# Nanobody substitutions at a helical surface of FliT

The target is FliT from Marinobacterium, possibly a single domain of the protein. The site is a largely helical surface on which leucines and an isoleucine lie among polar and charged side chains. The binder is a 115-residue nanobody, numbered sequentially rather than by an antibody scheme. All structures and effects on binding described here come from computation, not experiment.

Target sequence: MKPIQECALRLLQSTLALVDAAKAGELSSIDSIQQQRQHLIAELDLLSHQPDDEETLLQIRRIIEQSRELENQASSLLQQQRDEANRTLSKLKVSKKARKAYGEF

Starting nanobody: QVQLQESGGGLVQAGGSLRLSCAASGSISSNSAMTWYRQAPGKQREWVATMVSEIIKFYASSVEGRFTLSRDNAKNTVYLQMNSLKPEDTAVYYCNLFNRNHHYWGQGTQVTVSS

In the starting model, the binder's CDR2 residues V52, I56 and F58 cover a patch formed by target L12, L16, R62, I63, Q66 and L70. CDR1 and CDR3 meet the target between E6 and Q13, while framework residues reach target E55, Q59 and R62. Each variant is built on, and compared with, the best design so far, called the working design. Substitutions always refer to the binder.

## 1. F58S

F58S is predicted to be deleterious. In CDR2, F58 lies against target L12, I63, R62 and Q66, and with serine the complex cannot be modelled reliably. A small hydroxyl side chain probably leaves uncovered the nonpolar surface that the ring buries.

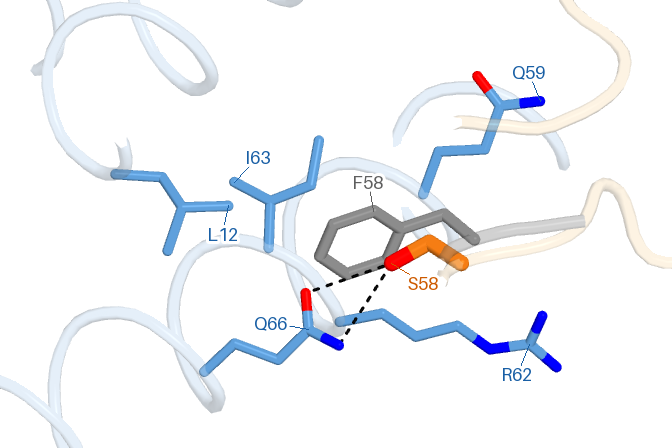
F58S is shown with target L12, Q59, R62, I63 and Q66, with the old side chain in gray, the new one in orange and target residues in blue. Throughout, dashed lines are the polar contacts of just the one model drawn; the text counts only contacts that most of the models share.

## 2. N31G

N31G is predicted to be neutral. This CDR1 position hydrogen-bonds to target Q13 through its backbone, and glycine keeps that bond. The asparagine side chain therefore seems to contribute little, and the working design stays as it is.

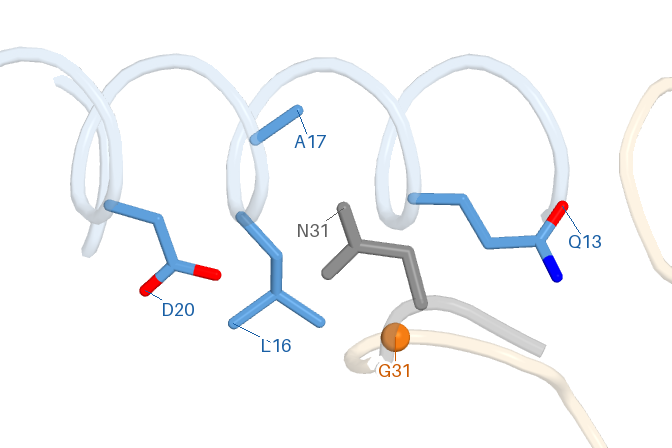
N31G is shown beside target Q13, L16, A17 and D20.

## 3. I56L

With I56L, predicted binding is weaker. I56 in CDR2 contacts target L16, Q66 and L70, whereas the leucine variant has no dependable placement. Because the two side chains are isomers, the position of the branch probably matters more than hydrophobicity alone.

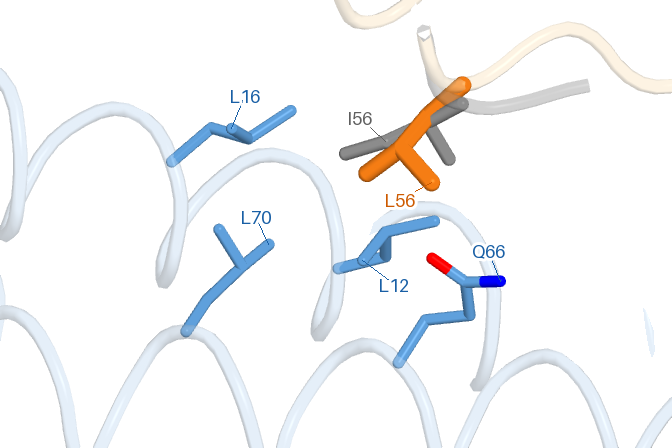
I56L is shown with target L12, L16, Q66 and L70.

## 4. T50V+F58Y

T50V+F58Y comes out far behind in the prediction. In CDR2, T50 only grazes target M1 and L9, while F58 sits firmly on the patch around target L12 and I63. The variant removes one hydroxyl and adds another, but its binding mode is uncertain, and this result alone cannot separate the effects.

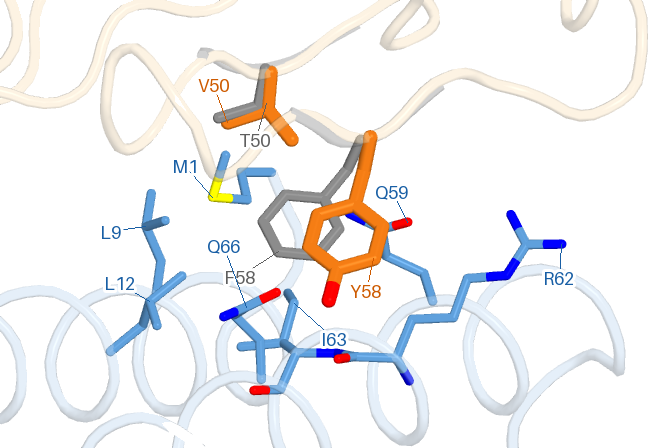
T50V+F58Y, laid onto the earlier design's pose, is shown with target M1, L9, L12, Q59, R62, I63 and Q66.

## 5. F58Y

F58Y alone is expected to be a weaker binder, again without a reliable model. The added hydroxyl may crowd the phenylalanine's site or be buried without a partner. The loss is smaller than in the previous variant, suggesting that T50V does further harm in that combination.

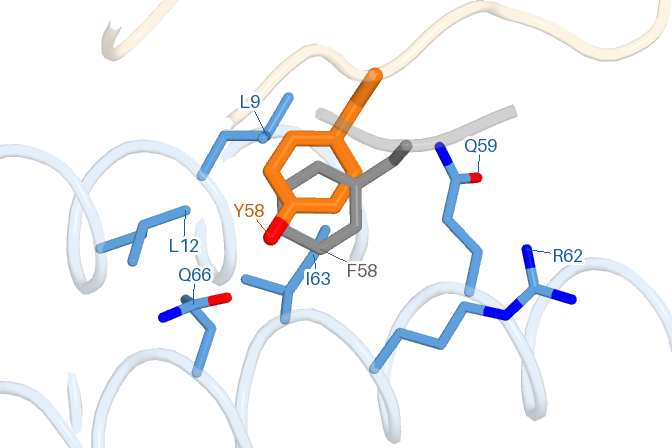
F58Y is shown with target L9, L12, Q59, R62, I63 and Q66.

## 6. N31Y

N31Y is predicted to bind much more tightly and becomes the working design. Tyrosine keeps the backbone bond to target Q13, lays its ring along L16, A17 and D20, and hydrogen-bonds to D20. A long aromatic side chain with a polar tip appears well matched to a nonpolar stretch ending in a carboxylate.

Elsewhere, binder Y59 gains a backbone hydrogen bond to target R62, and binder H103 reaches target M1. Binder V52 and I56 lose contact with target L16 and L70, respectively.

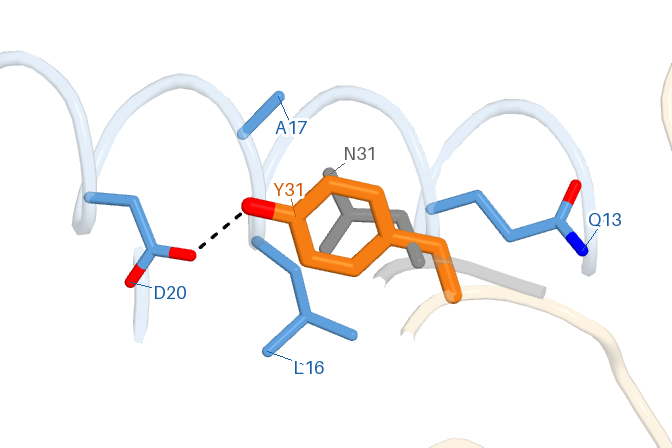
N31Y is shown with target Q13, L16, A17 and D20.

## 7. Y31L+I56F

Y31L+I56F comes out behind in the prediction. L31 retains the backbone bond to target Q13 and the packing on L16 and A17, but no longer reaches D20. F56 keeps the isoleucine's contacts with target L12, L16 and Q66 and adds L70, while binder Y59 loses its bond to target R62. Losing D20 is a plausible cause, although neither substitution is tested alone.

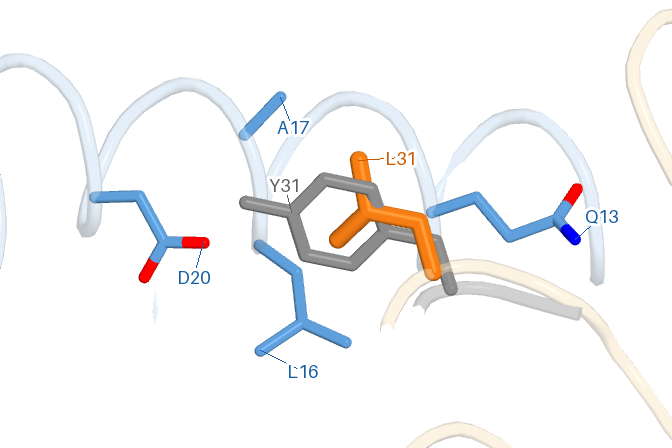
Y31L is shown with target Q13, L16, A17 and D20.

## 8. N101D

N101D is predicted to be beneficial and is carried forward. In CDR3, N101 hydrogen-bonds to target R10, yet the aspartate makes only marginal contact with it. Instead, neighboring binder R100 gains a backbone hydrogen bond to R10 and packs against target Q13. A negative charge near these arginines may help settle the loop, but no direct salt bridge to the target accounts for the gain.

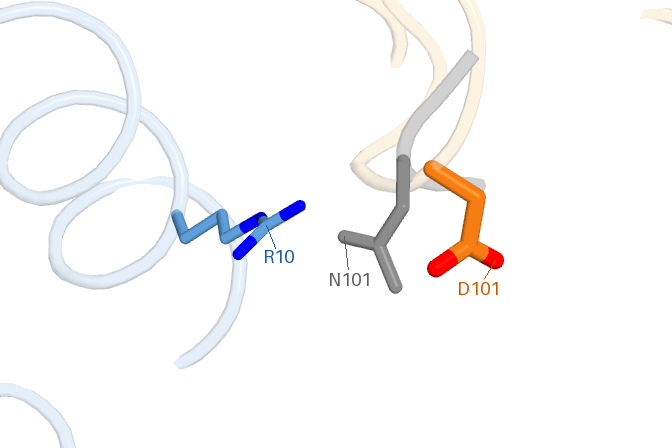
N101D is shown beside target R10.

## 9. I56W+H103E

I56W+H103E is predicted to be strongly deleterious. W56 still touches target L12 and Q66 but loses L16. In CDR3, H103 packs against target M1 and E6 and hydrogen-bonds to E6, whereas glutamate makes no lasting contact.

The nanobody shifts, separating its Y31 from target D20 and its A33 from target L9, and new contacts from binder S30, W47 and V52 do not compensate. Tryptophan's bulk and repulsion between E103 and target E6 could each contribute.

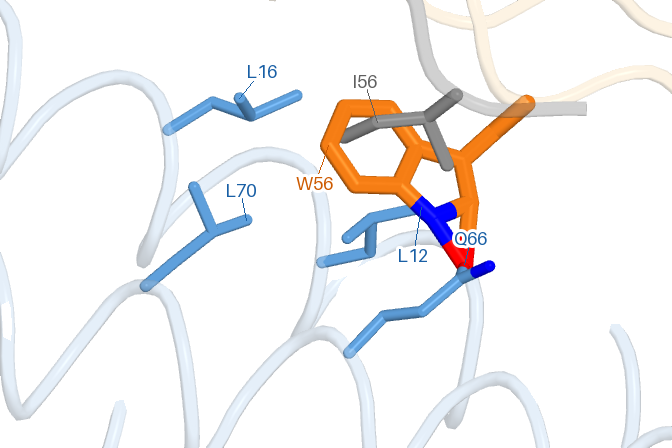
I56W is shown with target L12, L16, Q66 and L70.

## 10. F98T

Predicted binding is much weaker with F98T. The CDR3 phenylalanine covers target E6, L9 and R10, and threonine preserves only the backbone hydrogen bond to Q13. The binder moves, picking up contacts through S30, W47 and T50 but losing others, including the bond from its Y31 to target D20. The ring thus seems to hold the whole interface in register.

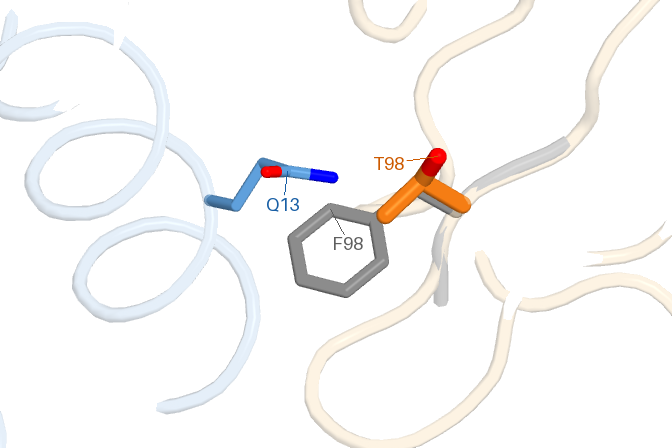
F98T is shown near target Q13, with the old binder laid onto the new pose.

## 11. H103N

H103N is expected to be a much weaker binder, and no trustworthy complex emerges. Asparagine can donate a hydrogen bond, but it may lack the reach and flat ring that let histidine both bond to target E6 and rest against M1. Since asparagine is uncharged, avoiding repulsion is apparently not enough here.

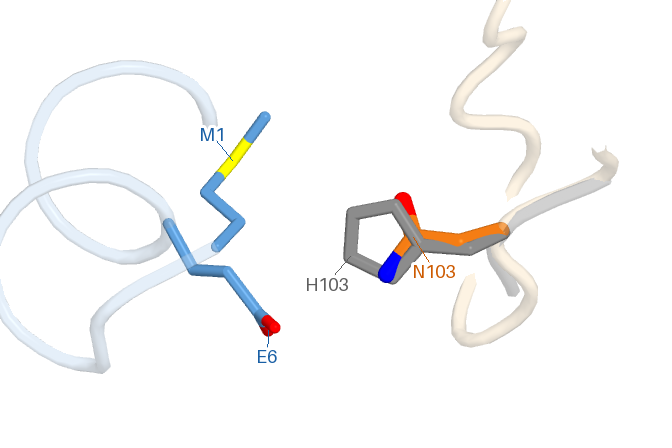
H103N, laid onto the earlier design's pose, is shown with target M1 and E6.

## 12. F58M

F58M is predicted to bind more weakly. Methionine maintains contact with target R62, I63 and Q66, but both it and binder I56 lose L12. Binder W47 and S61 make new contacts, while binder E46 comes close to the like-charged target E55. A flexible hydrophobic chain appears to be an incomplete replacement for the ring.

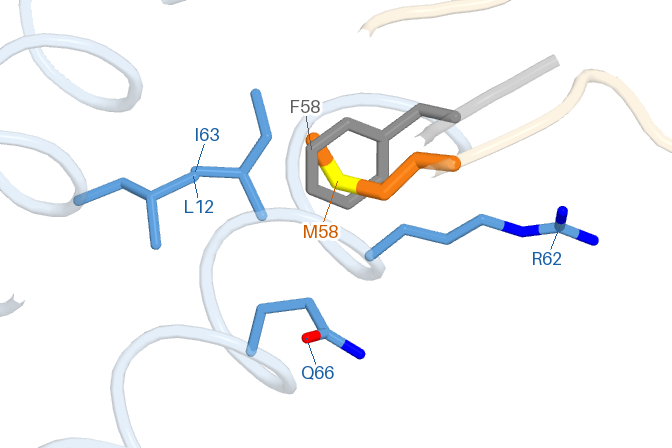
F58M is shown with target L12, R62, I63 and Q66.

## 13. I56M

I56M falls far behind in the prediction. Methionine keeps target L12 and Q66 but trades L16 for R62 and I63, which binder F58 already covers. F58 in turn loses target L12 and Q66, and binder A33 loses L9, although binder I55 gains Q66. The longer chain probably intrudes on its neighbor, supporting a need for isoleucine's compact, beta-branched shape.

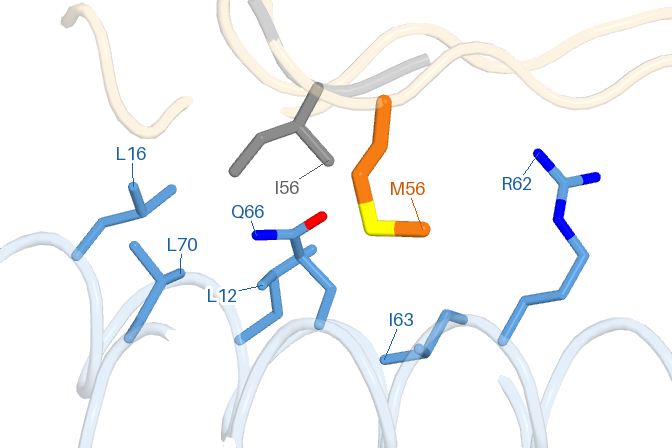
I56M is shown with target L12, L16, R62, I63, Q66 and L70.

## 14. S53T+R100G

S53T+R100G comes out ahead in the prediction, and both substitutions enter the working design. In CDR2, S53 has no persistent target contact, whereas threonine packs against target L16. In CDR3, G100 gives up the arginine's packing on target R10 and Q13 but retains the backbone bond to R10. The extra methyl group and the removal of a positive charge near R10 may both help, but their shares are unresolved.

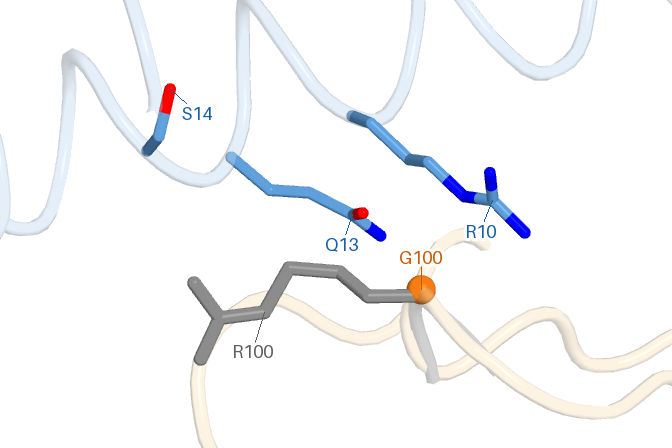
R100G is shown with target R10, Q13 and S14.

## 15. F98Q

F98Q is predicted to be deleterious. Glutamine hydrogen-bonds to target Q13 but loses the ring's packing on E6, L9 and R10. The bond from binder G100 to target R10 also disappears, as does the contact of binder W47 with target E55. As with threonine, a polar contact does not seem to replace broad aromatic coverage.

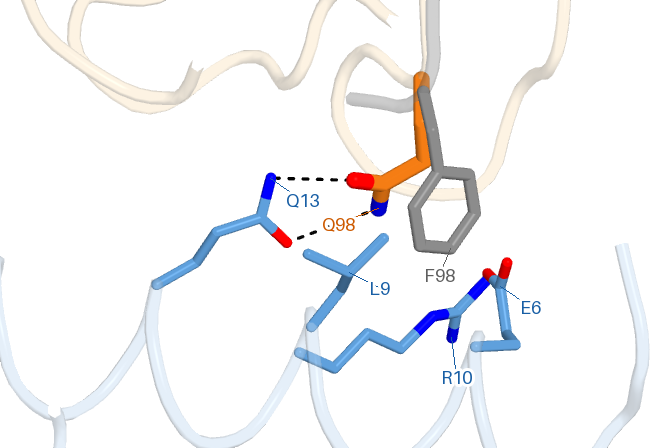
F98Q is shown with target E6, L9, R10 and Q13.

## 16. F58G

F58G is predicted to bind far more weakly, and its position on the target is unresolved. Glycine removes the entire side chain that covers target L12, R62, I63 and Q66, and may also loosen the backbone. Together with the serine, tyrosine and methionine variants, this suggests a close fit to phenylalanine.

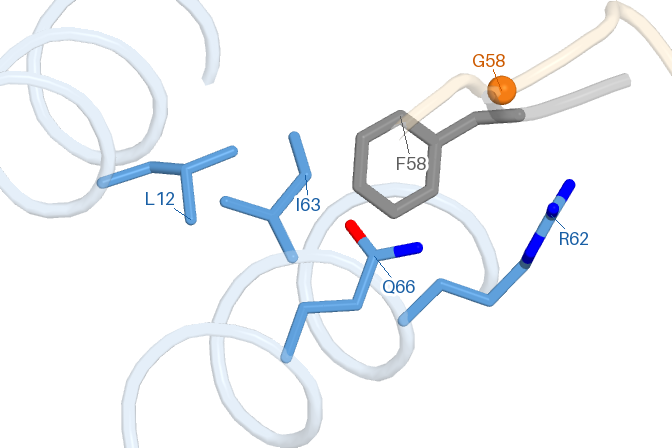
F58G is shown with target L12, R62, I63 and Q66.

## 17. S32Y+F98V

With S32Y+F98V, predicted binding is much weaker. S32 in CDR1 only brushes target Q13, while F98 spans target E6, L9 and R10, and the variant yields no credible model. A small valine at 98 would be expected to lose packing, as threonine does, but crowding by the new tyrosine cannot be excluded.

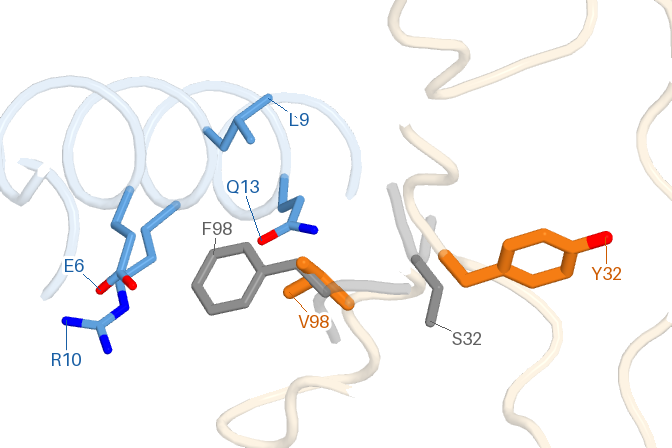
S32Y+F98V, laid onto the earlier design's pose, is shown with target E6, L9, R10 and Q13.

## 18. S32A

S32A leaves predicted binding essentially unchanged and is not retained. Alanine, like serine, makes only slight contact with target Q13, so the hydroxyl appears dispensable.

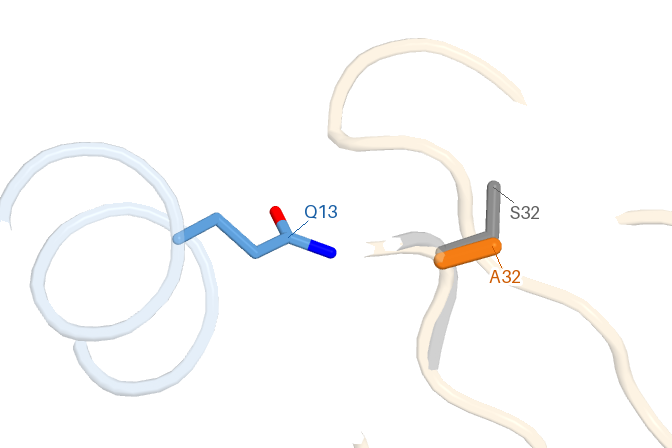
S32A is shown beside target Q13.

## 19. V52L

V52L is predicted to be neutral and is not carried forward. The longer CDR2 side chain keeps target L12 and adds L16, but binder T53 and I56 both lose L16, and binder W47 loses target E55. Leucine seems to redistribute the packing without improving it.

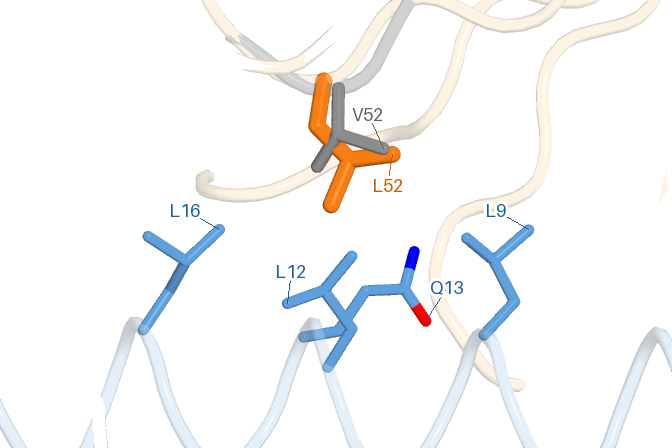
V52L is shown with target L9, L12, Q13 and L16.

## Final design and target preferences

The best design overall is variant 14, which carries N31Y+S53T+R100G+N101D. It is predicted to bind much more tightly than the starting nanobody, and its interface is modelled with confidence.

Final nanobody: QVQLQESGGGLVQAGGSLRLSCAASGSISSYSAMTWYRQAPGKQREWVATMVTEIIKFYASSVEGRFTLSRDNAKNTVYLQMNSLKPEDTAVYYCNLFNGDHHYWGQGTQVTVSS

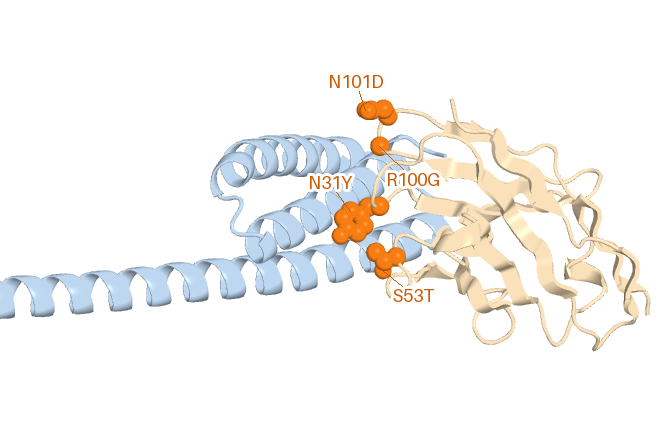
The final complex is shown with the target in pale blue, the binder in pale orange and the side chains that differ from the start as orange spheres.

The predictions favor a binder that covers the helical surface with closely fitted side chains. Phenylalanine at 58 and isoleucine at 56 suit the patch around target L12, L16, I63 and Q66, and phenylalanine at 98 suits E6, L9 and R10. Tyrosine at 31 extends the interface to target D20, while histidine at 103 engages M1 and E6. Framework residues W47, S61 and E64 support these contacts at target E55, Q59 and R62.

Near target R10, the predictions favor aspartate at 101 and, as a pair with threonine at 53, glycine at 100. Position 32 tolerates serine or alanine, and position 52 valine or leucine. The changes to avoid are smaller or polar replacements for either phenylalanine, even tyrosine at 58, a differently shaped hydrophobic residue at 56, and loss of the histidine at 103.